The binder covered a patch on an inorganic diphosphatase from Bacillota, made up of one face of a helix near the N-terminus, a neighbouring loop and part of the C-terminal tail. It was a minibinder of 63 residues.

Target sequence: MKELENNVYFWQKLDTLLLSCSCTIDRPKGTSHFKYSNLVYPVDYGFLSDTVGSDQAPIDVFKGTLHESYVKAIAISADILKKDCEVKLLVGCTEKETEKILQFLNQTQFQKAILVRRGKEMPSWAASD

Starting design: GKREALMRGAKEDAREQYSLLREANPDKSEEEVQRKFKEYIRQILAPWLSKEEIEEVIRWVLQ

Predicted structure:
């Protein structure tokens, strides 16, 4: 049970998707949400081309200012008005950018999101005797 | 010792990552896949290995 709770192999697969697919930014930092103009994207937001997420659309990505080619965190949202749950990748996000993303995703009583981090424990190969 | 086990594990994991990247990208050139692999490995192993050790890992996988 616990060895399947946030292990290195899940993140390895996310990294592989990131390396395999192009990231396209369609909502740059500072632009307003299409429907709610008071909602401003705090970080570049887009998607991984050629992927299919839970809603049949490509997997969403927040792309921060660090130039990193691996996934350090994901946000998992639940929205009772849209009746969906979504996974969003956080790539190259500083801690400050990550905080702003979570604030952005948690502004209403109808949508909430949690952050899942890659974890700090060494990979299984690093724990050998 | 611990250092030898760390290097052996890093090499095995890096080789697996290269294989996964090749399998997920059958239409990309080997040169493009190797470039992506090197950039990734240099970033992901940095907390655990020195730059010289990381380059050794890369050479071992790609030779």
């Amino acid at each position: 049970m616990k060895e399947l709770e946030n292990n290195v192999y899940f993140w390895q697969k996310l990294d592989t998707l990131l390396l395999s697919c192009s990231c396209t930014i369609d909502r740059p930092k500072g632009t307003s949400h299409f429907k709610y103009s008071n909602l401003v994207y705090p970080v570049d937001y887009g998607f991984l081309s050629d992927t299919v997420g839970s809603d049949q659309a490509p997997i969403d990505v927040f792309k921060g200012t660090l130039h990193e080619s691996y996934v350090k965190a994901i946000a998992i949202s639940a929205d009772i008005l849209k009746k969906d749950c979504e996974v969003k990748l956080l790539v190259g996000c500083t801690e400050k950018e990550t905080e702003k993303i979570l604030q952005f995703l948690n502004q209403t009583q109808f949508q909430k999101a949690i952050l899942v981090r890659r974890g700090k424990e060494m990979p299984s190969w690093a724990a050998s005797d | 010792g611990k250092r030898e086990a760390l290097m052996r594990g890093a090499k095995e994991d890096a080789r697996e990552q290269y294989s996964l990247l090749r399998e997920a990208n059958p239409d990309k050139s080997e040169e493009e896949v190797q470039r992506k692999f090197k950039e990734y490995i240099r970033q992901i192993l940095a907390p655990w290995l020195s730059k010289e050790e990381i380059e050794e890992v890369i050479r071992w996988v790609l030779q």

At the start, the binder's first helix laid Q17, L20 and L21 against the target helix, while its L6, A10 and D13 met target W125 in the tail. From the second helix, Y40, Q43 and I44 gathered around target Y70 in the loop.

All structures and binding effects described here were predicted by computation, not measured in a laboratory. Each trial mutated the best design so far and was compared with it, and only improvements were carried forward. Residues belong to the binder unless marked as the target's.

## Trial 1: E39→S and Q43→T

Together, E39→S and Q43→T in the second helix were predicted to be harmful. E39 had only grazed target S69, but Q43 had hydrogen-bonded to it and rested against target E68 and Y70. The shorter threonine retained only target Y70, which Y40 lost. Reduced reach at position 43 was a plausible cause, though not an isolated one.

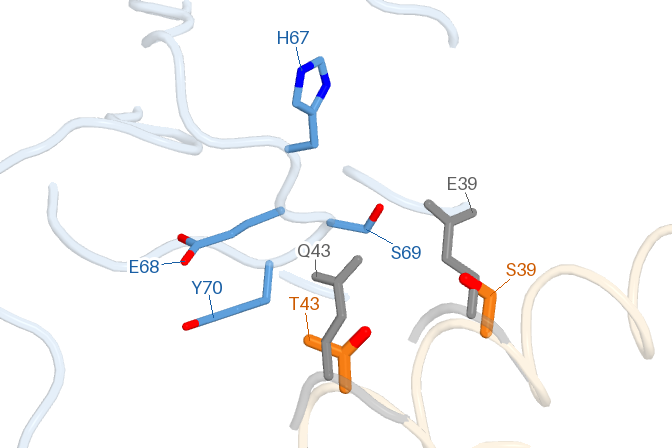
Q43→T and E39→S near target E68, S69 and Y70, with old side chains gray, new ones orange and target residues blue. Throughout, dashed lines are the polar contacts of just the one model drawn; the description keeps to bonds found in a majority of the models.

## Trial 2: L21→A

Predicted affinity fell with L21→A in the first helix. Leucine had packed against target L19, whereas alanine merely brushed target T16. Nearby contacts shifted, with Y40 also leaving target L19, which suggested that this hydrophobic spot needed a larger side chain to cover it.

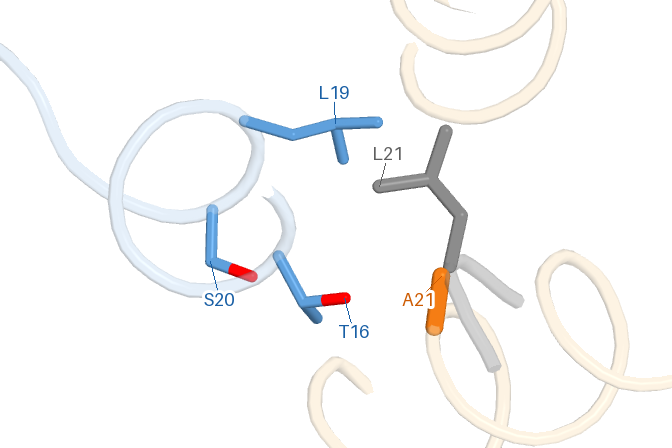
L21→A beside target T16, L19 and S20.

## Trial 3: E39→N

E39→N left predicted affinity about the same. Asparagine turned a glancing contact with target S69 into a hydrogen bond. Such bonds often gain little, because they replace bonds to water.

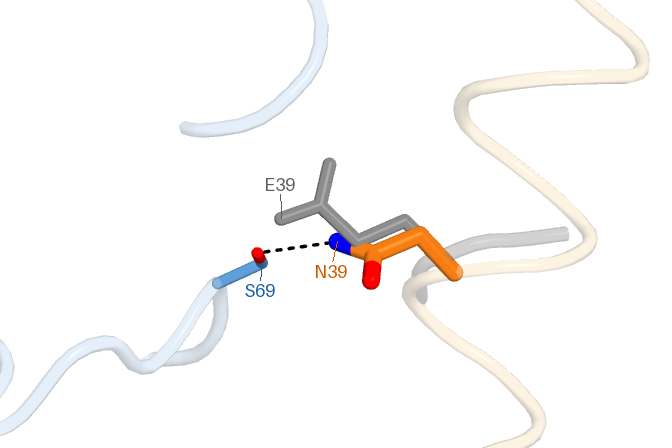
E39→N beside target S69.

## Trial 4: D13→Y

With D13→Y in the first helix, the design was expected to be a stronger binder, and the mutation was kept. Tyrosine gave up aspartate's hydrogen bond to target W125 but lay against both that residue and target Q12, to which Q17 gained a hydrogen bond. The large ring probably filled the space between the target's helix and tail better.

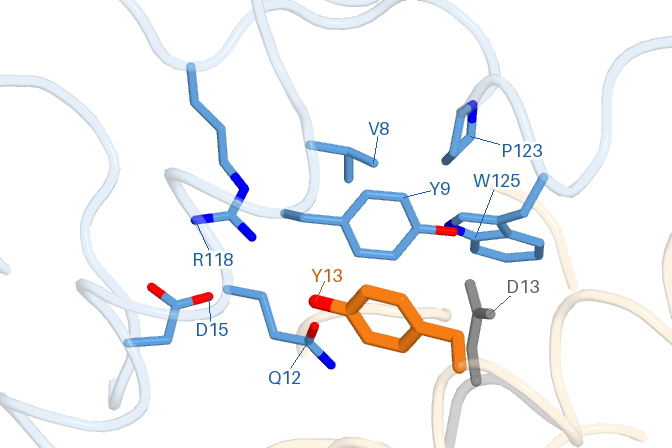
D13→Y among target Y9, Q12, R118 and W125.

## Trial 5: G9→L and K36→F

G9→L with K36→F made the design far less likely to bind, by the model. In the first helix, L9 reached target A126. In the second, phenylalanine could not replace lysine's hydrogen bond to the backbone of target L19. Either that loss or crowding where glycine had been could have been responsible.

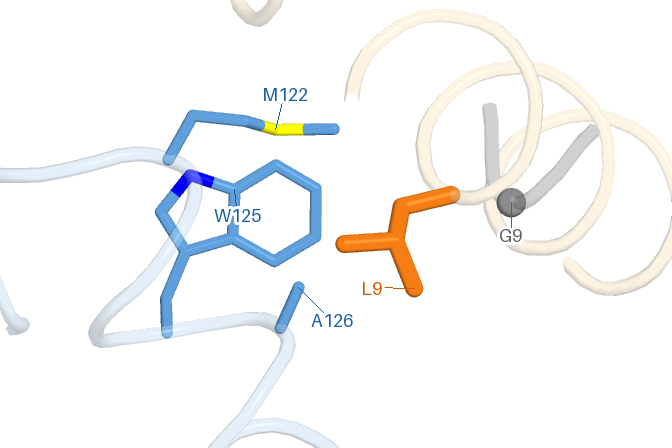
G9→L near target M122, W125 and A126.

## Trial 6: L6→M and Y13→H

L6→M and Y13→H lowered predicted affinity. Position 6, early in the first helix, moved from target A126 to target M122. Histidine stayed against target W125 but lost target Q12, as did Q17. The smaller ring may have bridged the gap less well, although the methionine could also have contributed.

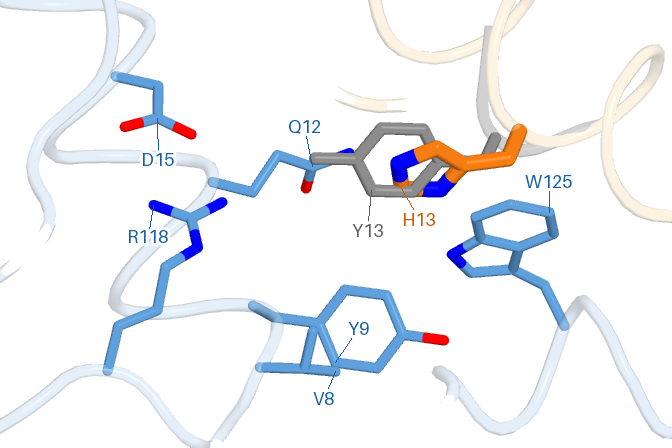
Y13→H near target Q12, R118 and W125.

## Trial 7: L6→R and Y13→D

The pair L6→R and Y13→D was expected to give a weaker binder. Arginine lay against target W125 instead of target A126. Aspartate regained its hydrogen bond to target W125 but lacked tyrosine's packing with target Q12, consistent with undoing trial 4.

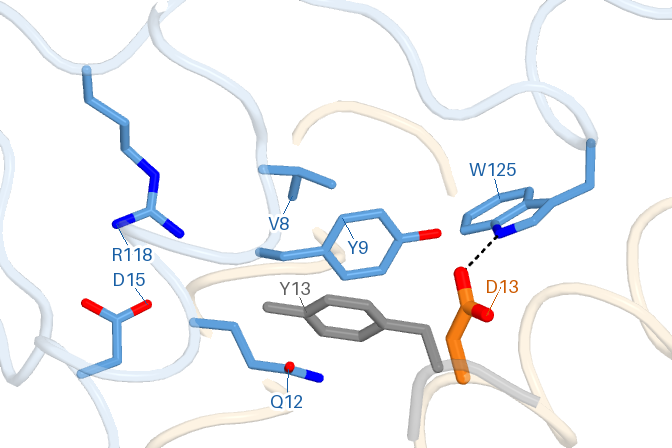
Y13→D near target Q12, D15 and W125.

## Trial 8: Q17→M and L20→M

Predicted affinity rose with Q17→M and L20→M, and both joined Y13 in the best design so far. M17 traded hydrogen bonds for packing along target Q12, D15 and T16. M20 kept target K13 and shifted from target Q12 to target T16.

Nearby, Y13 gained a hydrogen bond to target R118, and E16 settled against target Y9 and Q12. Flexible methionines may have fitted well over the carbon portions of the target's polar side chains, but neither was tested alone.

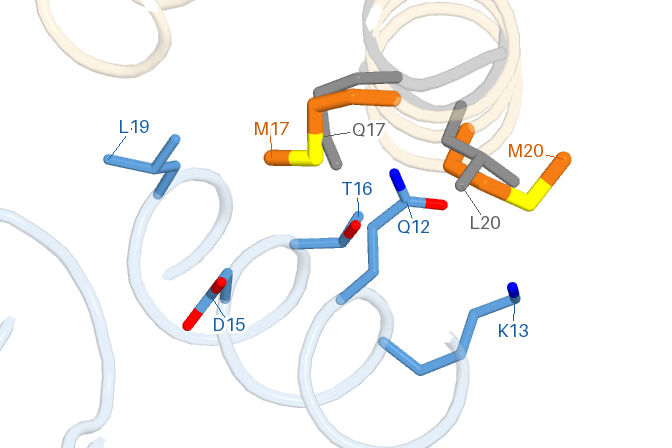
Q17→M and L20→M against target Q12, K13, D15 and T16.

## Trial 9: S19→L

S19→L was predicted to be harmless but no help. Although it sat in the first helix, neither side chain made lasting contact with the target.

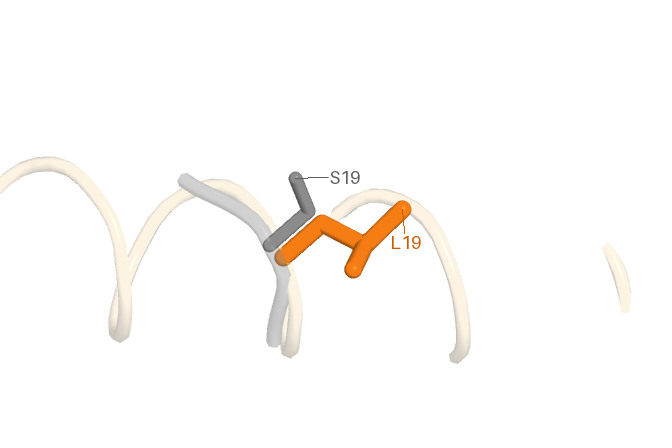
S19→L, with no target residue near enough to draw.

## Trial 10: E12→K and E16→T

After E12→K and E16→T in the first helix, predicted affinity hardly moved. K12 hydrogen-bonded to the backbone of target D129. Threonine kept the packing with target Y9 and Q12 but lost glutamate's salt bridge to target K13. The changes may have cancelled, or each may have mattered little.

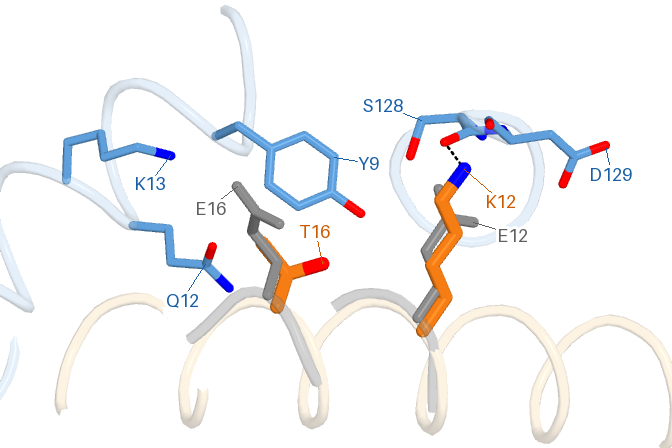
E16→T and E12→K near target Y9, Q12, K13 and D129.

## Trial 11: E39→D

With E39→D, the design was about as likely to bind, by the model. Glutamate had only skimmed target H67 and S69, so the shorter aspartate probably lost little by falling out of reach.

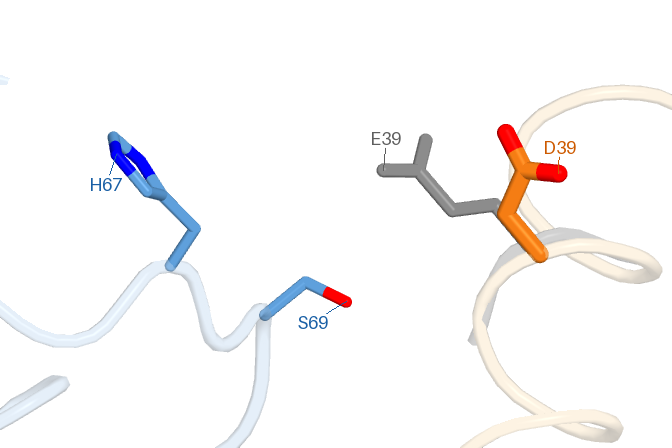
E39→D near target H67 and S69.

## Trial 12: A24→V

A24→V, at the end of the first helix, was predicted to be neutral. Valine pressed against target T16, which alanine had scarcely reached, but M20 lost its own contact there, perhaps an even exchange.

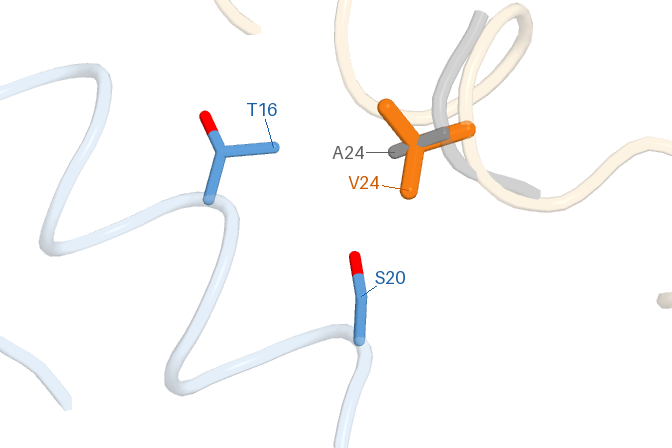
A24→V beside target T16 and S20.

## Trial 13: Y13→K and Q43→Y

Y13→K with Q43→Y was predicted to be very harmful. Y13 had nestled against target V8, Y9 and Q12, and Q43 had bonded to target S69. The mutant could not be placed reliably on the target, so no new contacts could explain the result or divide the blame.

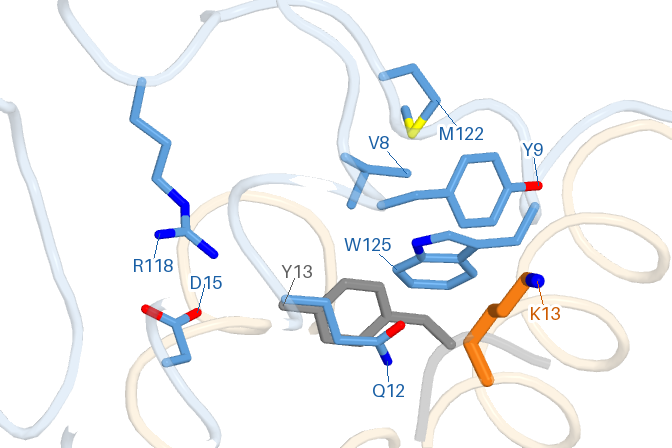
Y13→K with target V8, Y9, Q12 and R118.

## Trial 14: E16→K

E16→K made no appreciable difference to predicted affinity. Lysine stayed against target Y9 but lost target Q12 and the salt bridge to target K13. Tolerance of a reversed charge suggested that the bridge was worth little.

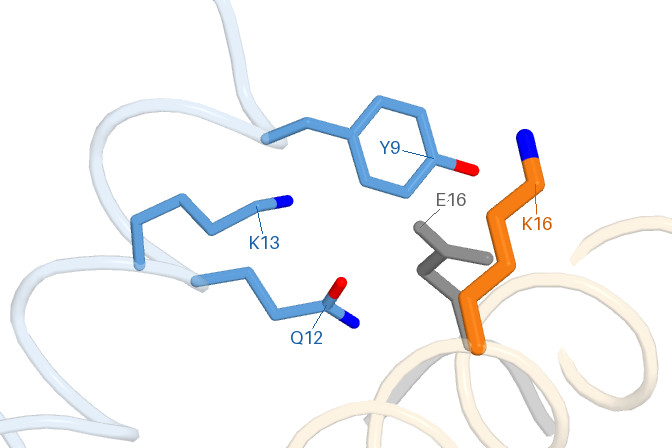
E16→K near target Y9, Q12 and K13.

## Trial 15: Y13→T

Predicted affinity fell sharply with Y13→T. Threonine bonded to the backbone of target P123, abandoning tyrosine's contacts with target V8, Y9, Q12 and R118. E16 and M17 also lost target Q12. This lone mutation suggested that the tyrosine both anchored the binder and helped seat its neighbours.

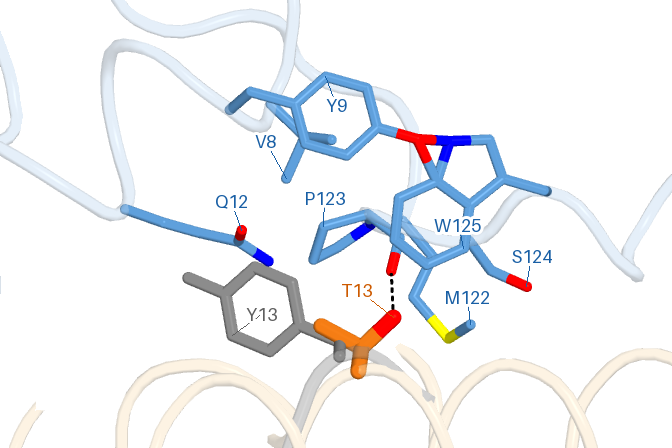
Y13→T among target V8, Y9, Q12 and P123.

## Trial 16: E16→T and E39→D

Combining E16→T and E39→D was expected to give neither a stronger nor a weaker binder. Threonine again kept the packing without the salt bridge, and aspartate this time hydrogen-bonded to target S69. Both polar contacts appeared optional.

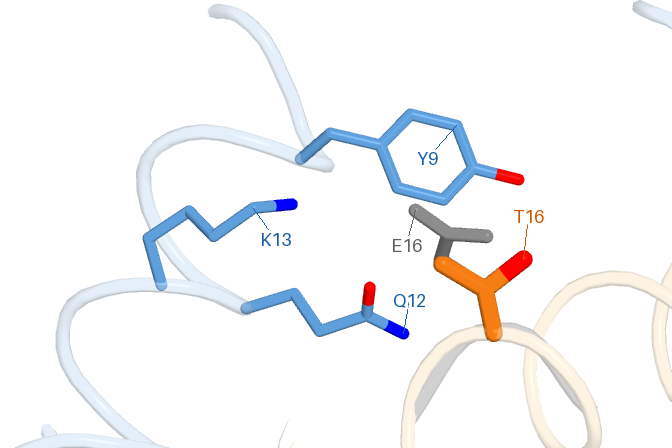
E16→T near target Y9, Q12 and K13.

## Trial 17: E12→S and E16→M

E12→S and E16→M were predicted to be harmless, without a gain. Serine, like glutamate, only brushed target Y9. Methionine preserved the packing with target Y9 and Q12, and the missing salt bridge again carried no evident cost.

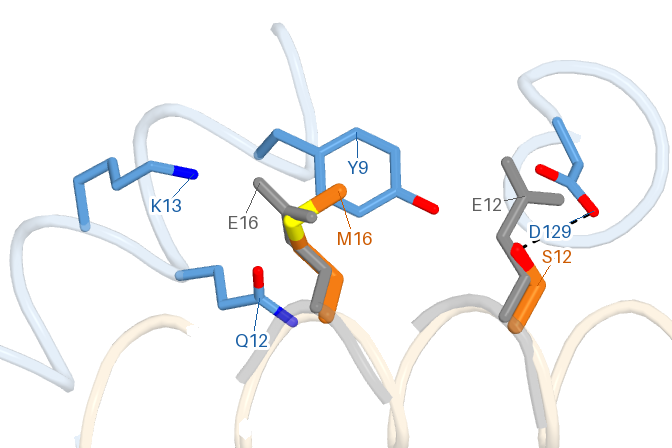
E16→M and E12→S near target Y9, Q12, K13 and D129.

## Trial 18: Y40→I and Q43→G

With Y40→I and Q43→G, the design was expected to be a much weaker binder. Isoleucine still lay against target D15, L19 and Y70, but had no hydroxyl to bond with the aspartate. Glycine gave up nearly all of glutamine's hold on the target loop and may also have loosened the binder's helix. Their separate effects were unresolved.

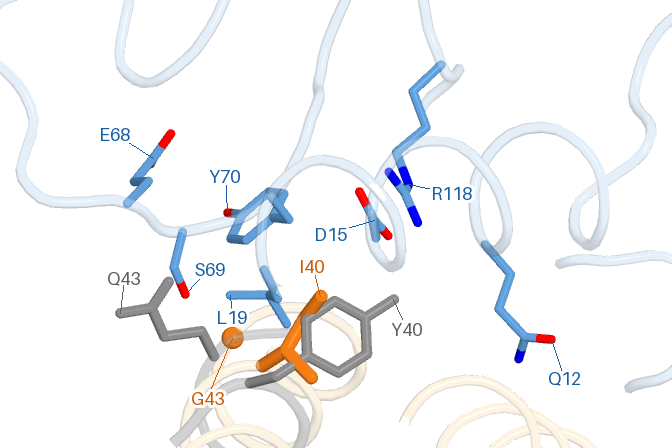
Y40→I and Q43→G near target D15, L19, S69 and Y70.

## Trial 19: L6→R and Y13→D

L6→R and Y13→D, now made alongside M17 and M20, caused a large fall in predicted affinity. Arginine met target M122, aspartate bonded to target W125 in place of tyrosine's partners, and M20 lost target T16. The penalty exceeded that in trial 7, possibly because Y13 now had more to lose.

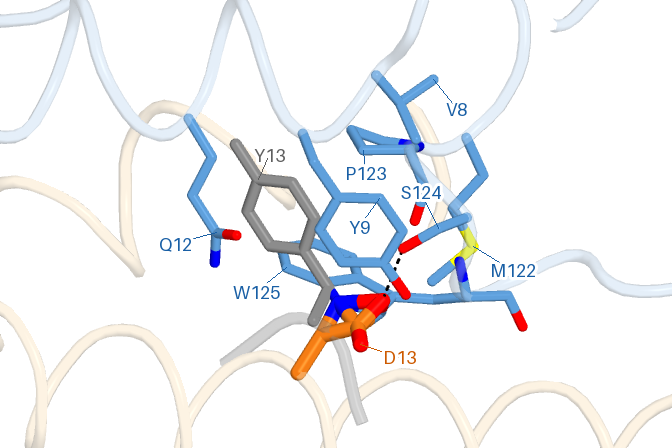
Y13→D among target V8, Y9, Q12 and W125.

## What the target wants from a binder

The best design overall came from trial 8 and carried D13→Y, Q17→M and L20→M. It was expected to be a far stronger binder than the starting design.

Final design: GKREALMRGAKEYAREMYSMLREANPDKSEEEVQRKFKEYIRQILAPWLSKEEIEEVIRWVLQ

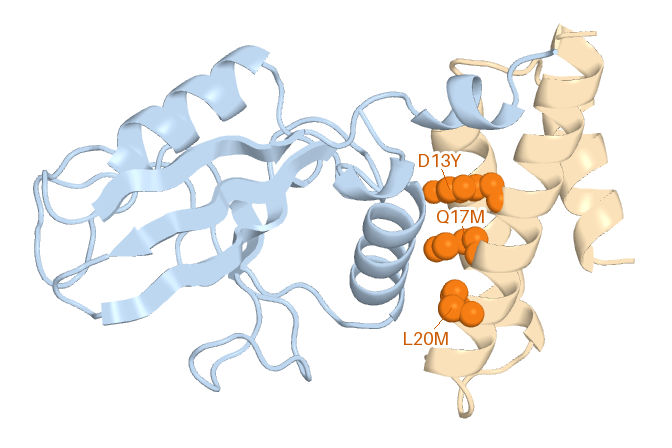
The final complex, with the target pale blue, the binder pale orange and the side chains changed from the start as orange spheres.

The predictions favored tyrosine at position 13, packed against target V8, Y9 and Q12 and bonded to target R118. Along the same helix, they favored the flexible, nonpolar pair M17 and M20, and a leucine at 21 to cover target L19. In the second helix, they favored keeping the hydrogen bonds from K36, Y40 and Q43 to the target's L19 backbone, D15 and S69 respectively, though that evidence came only from paired mutations. N25, I44 and W48 also made contact but were never varied.

Positions 12, 16, 19, 24 and 39 tolerated substitutions without predicted gain. The changes to avoid, by the model, were a small polar residue at 13, alanine at 21 and, less certainly, loss of the second helix's hydrogen-bonding side chains.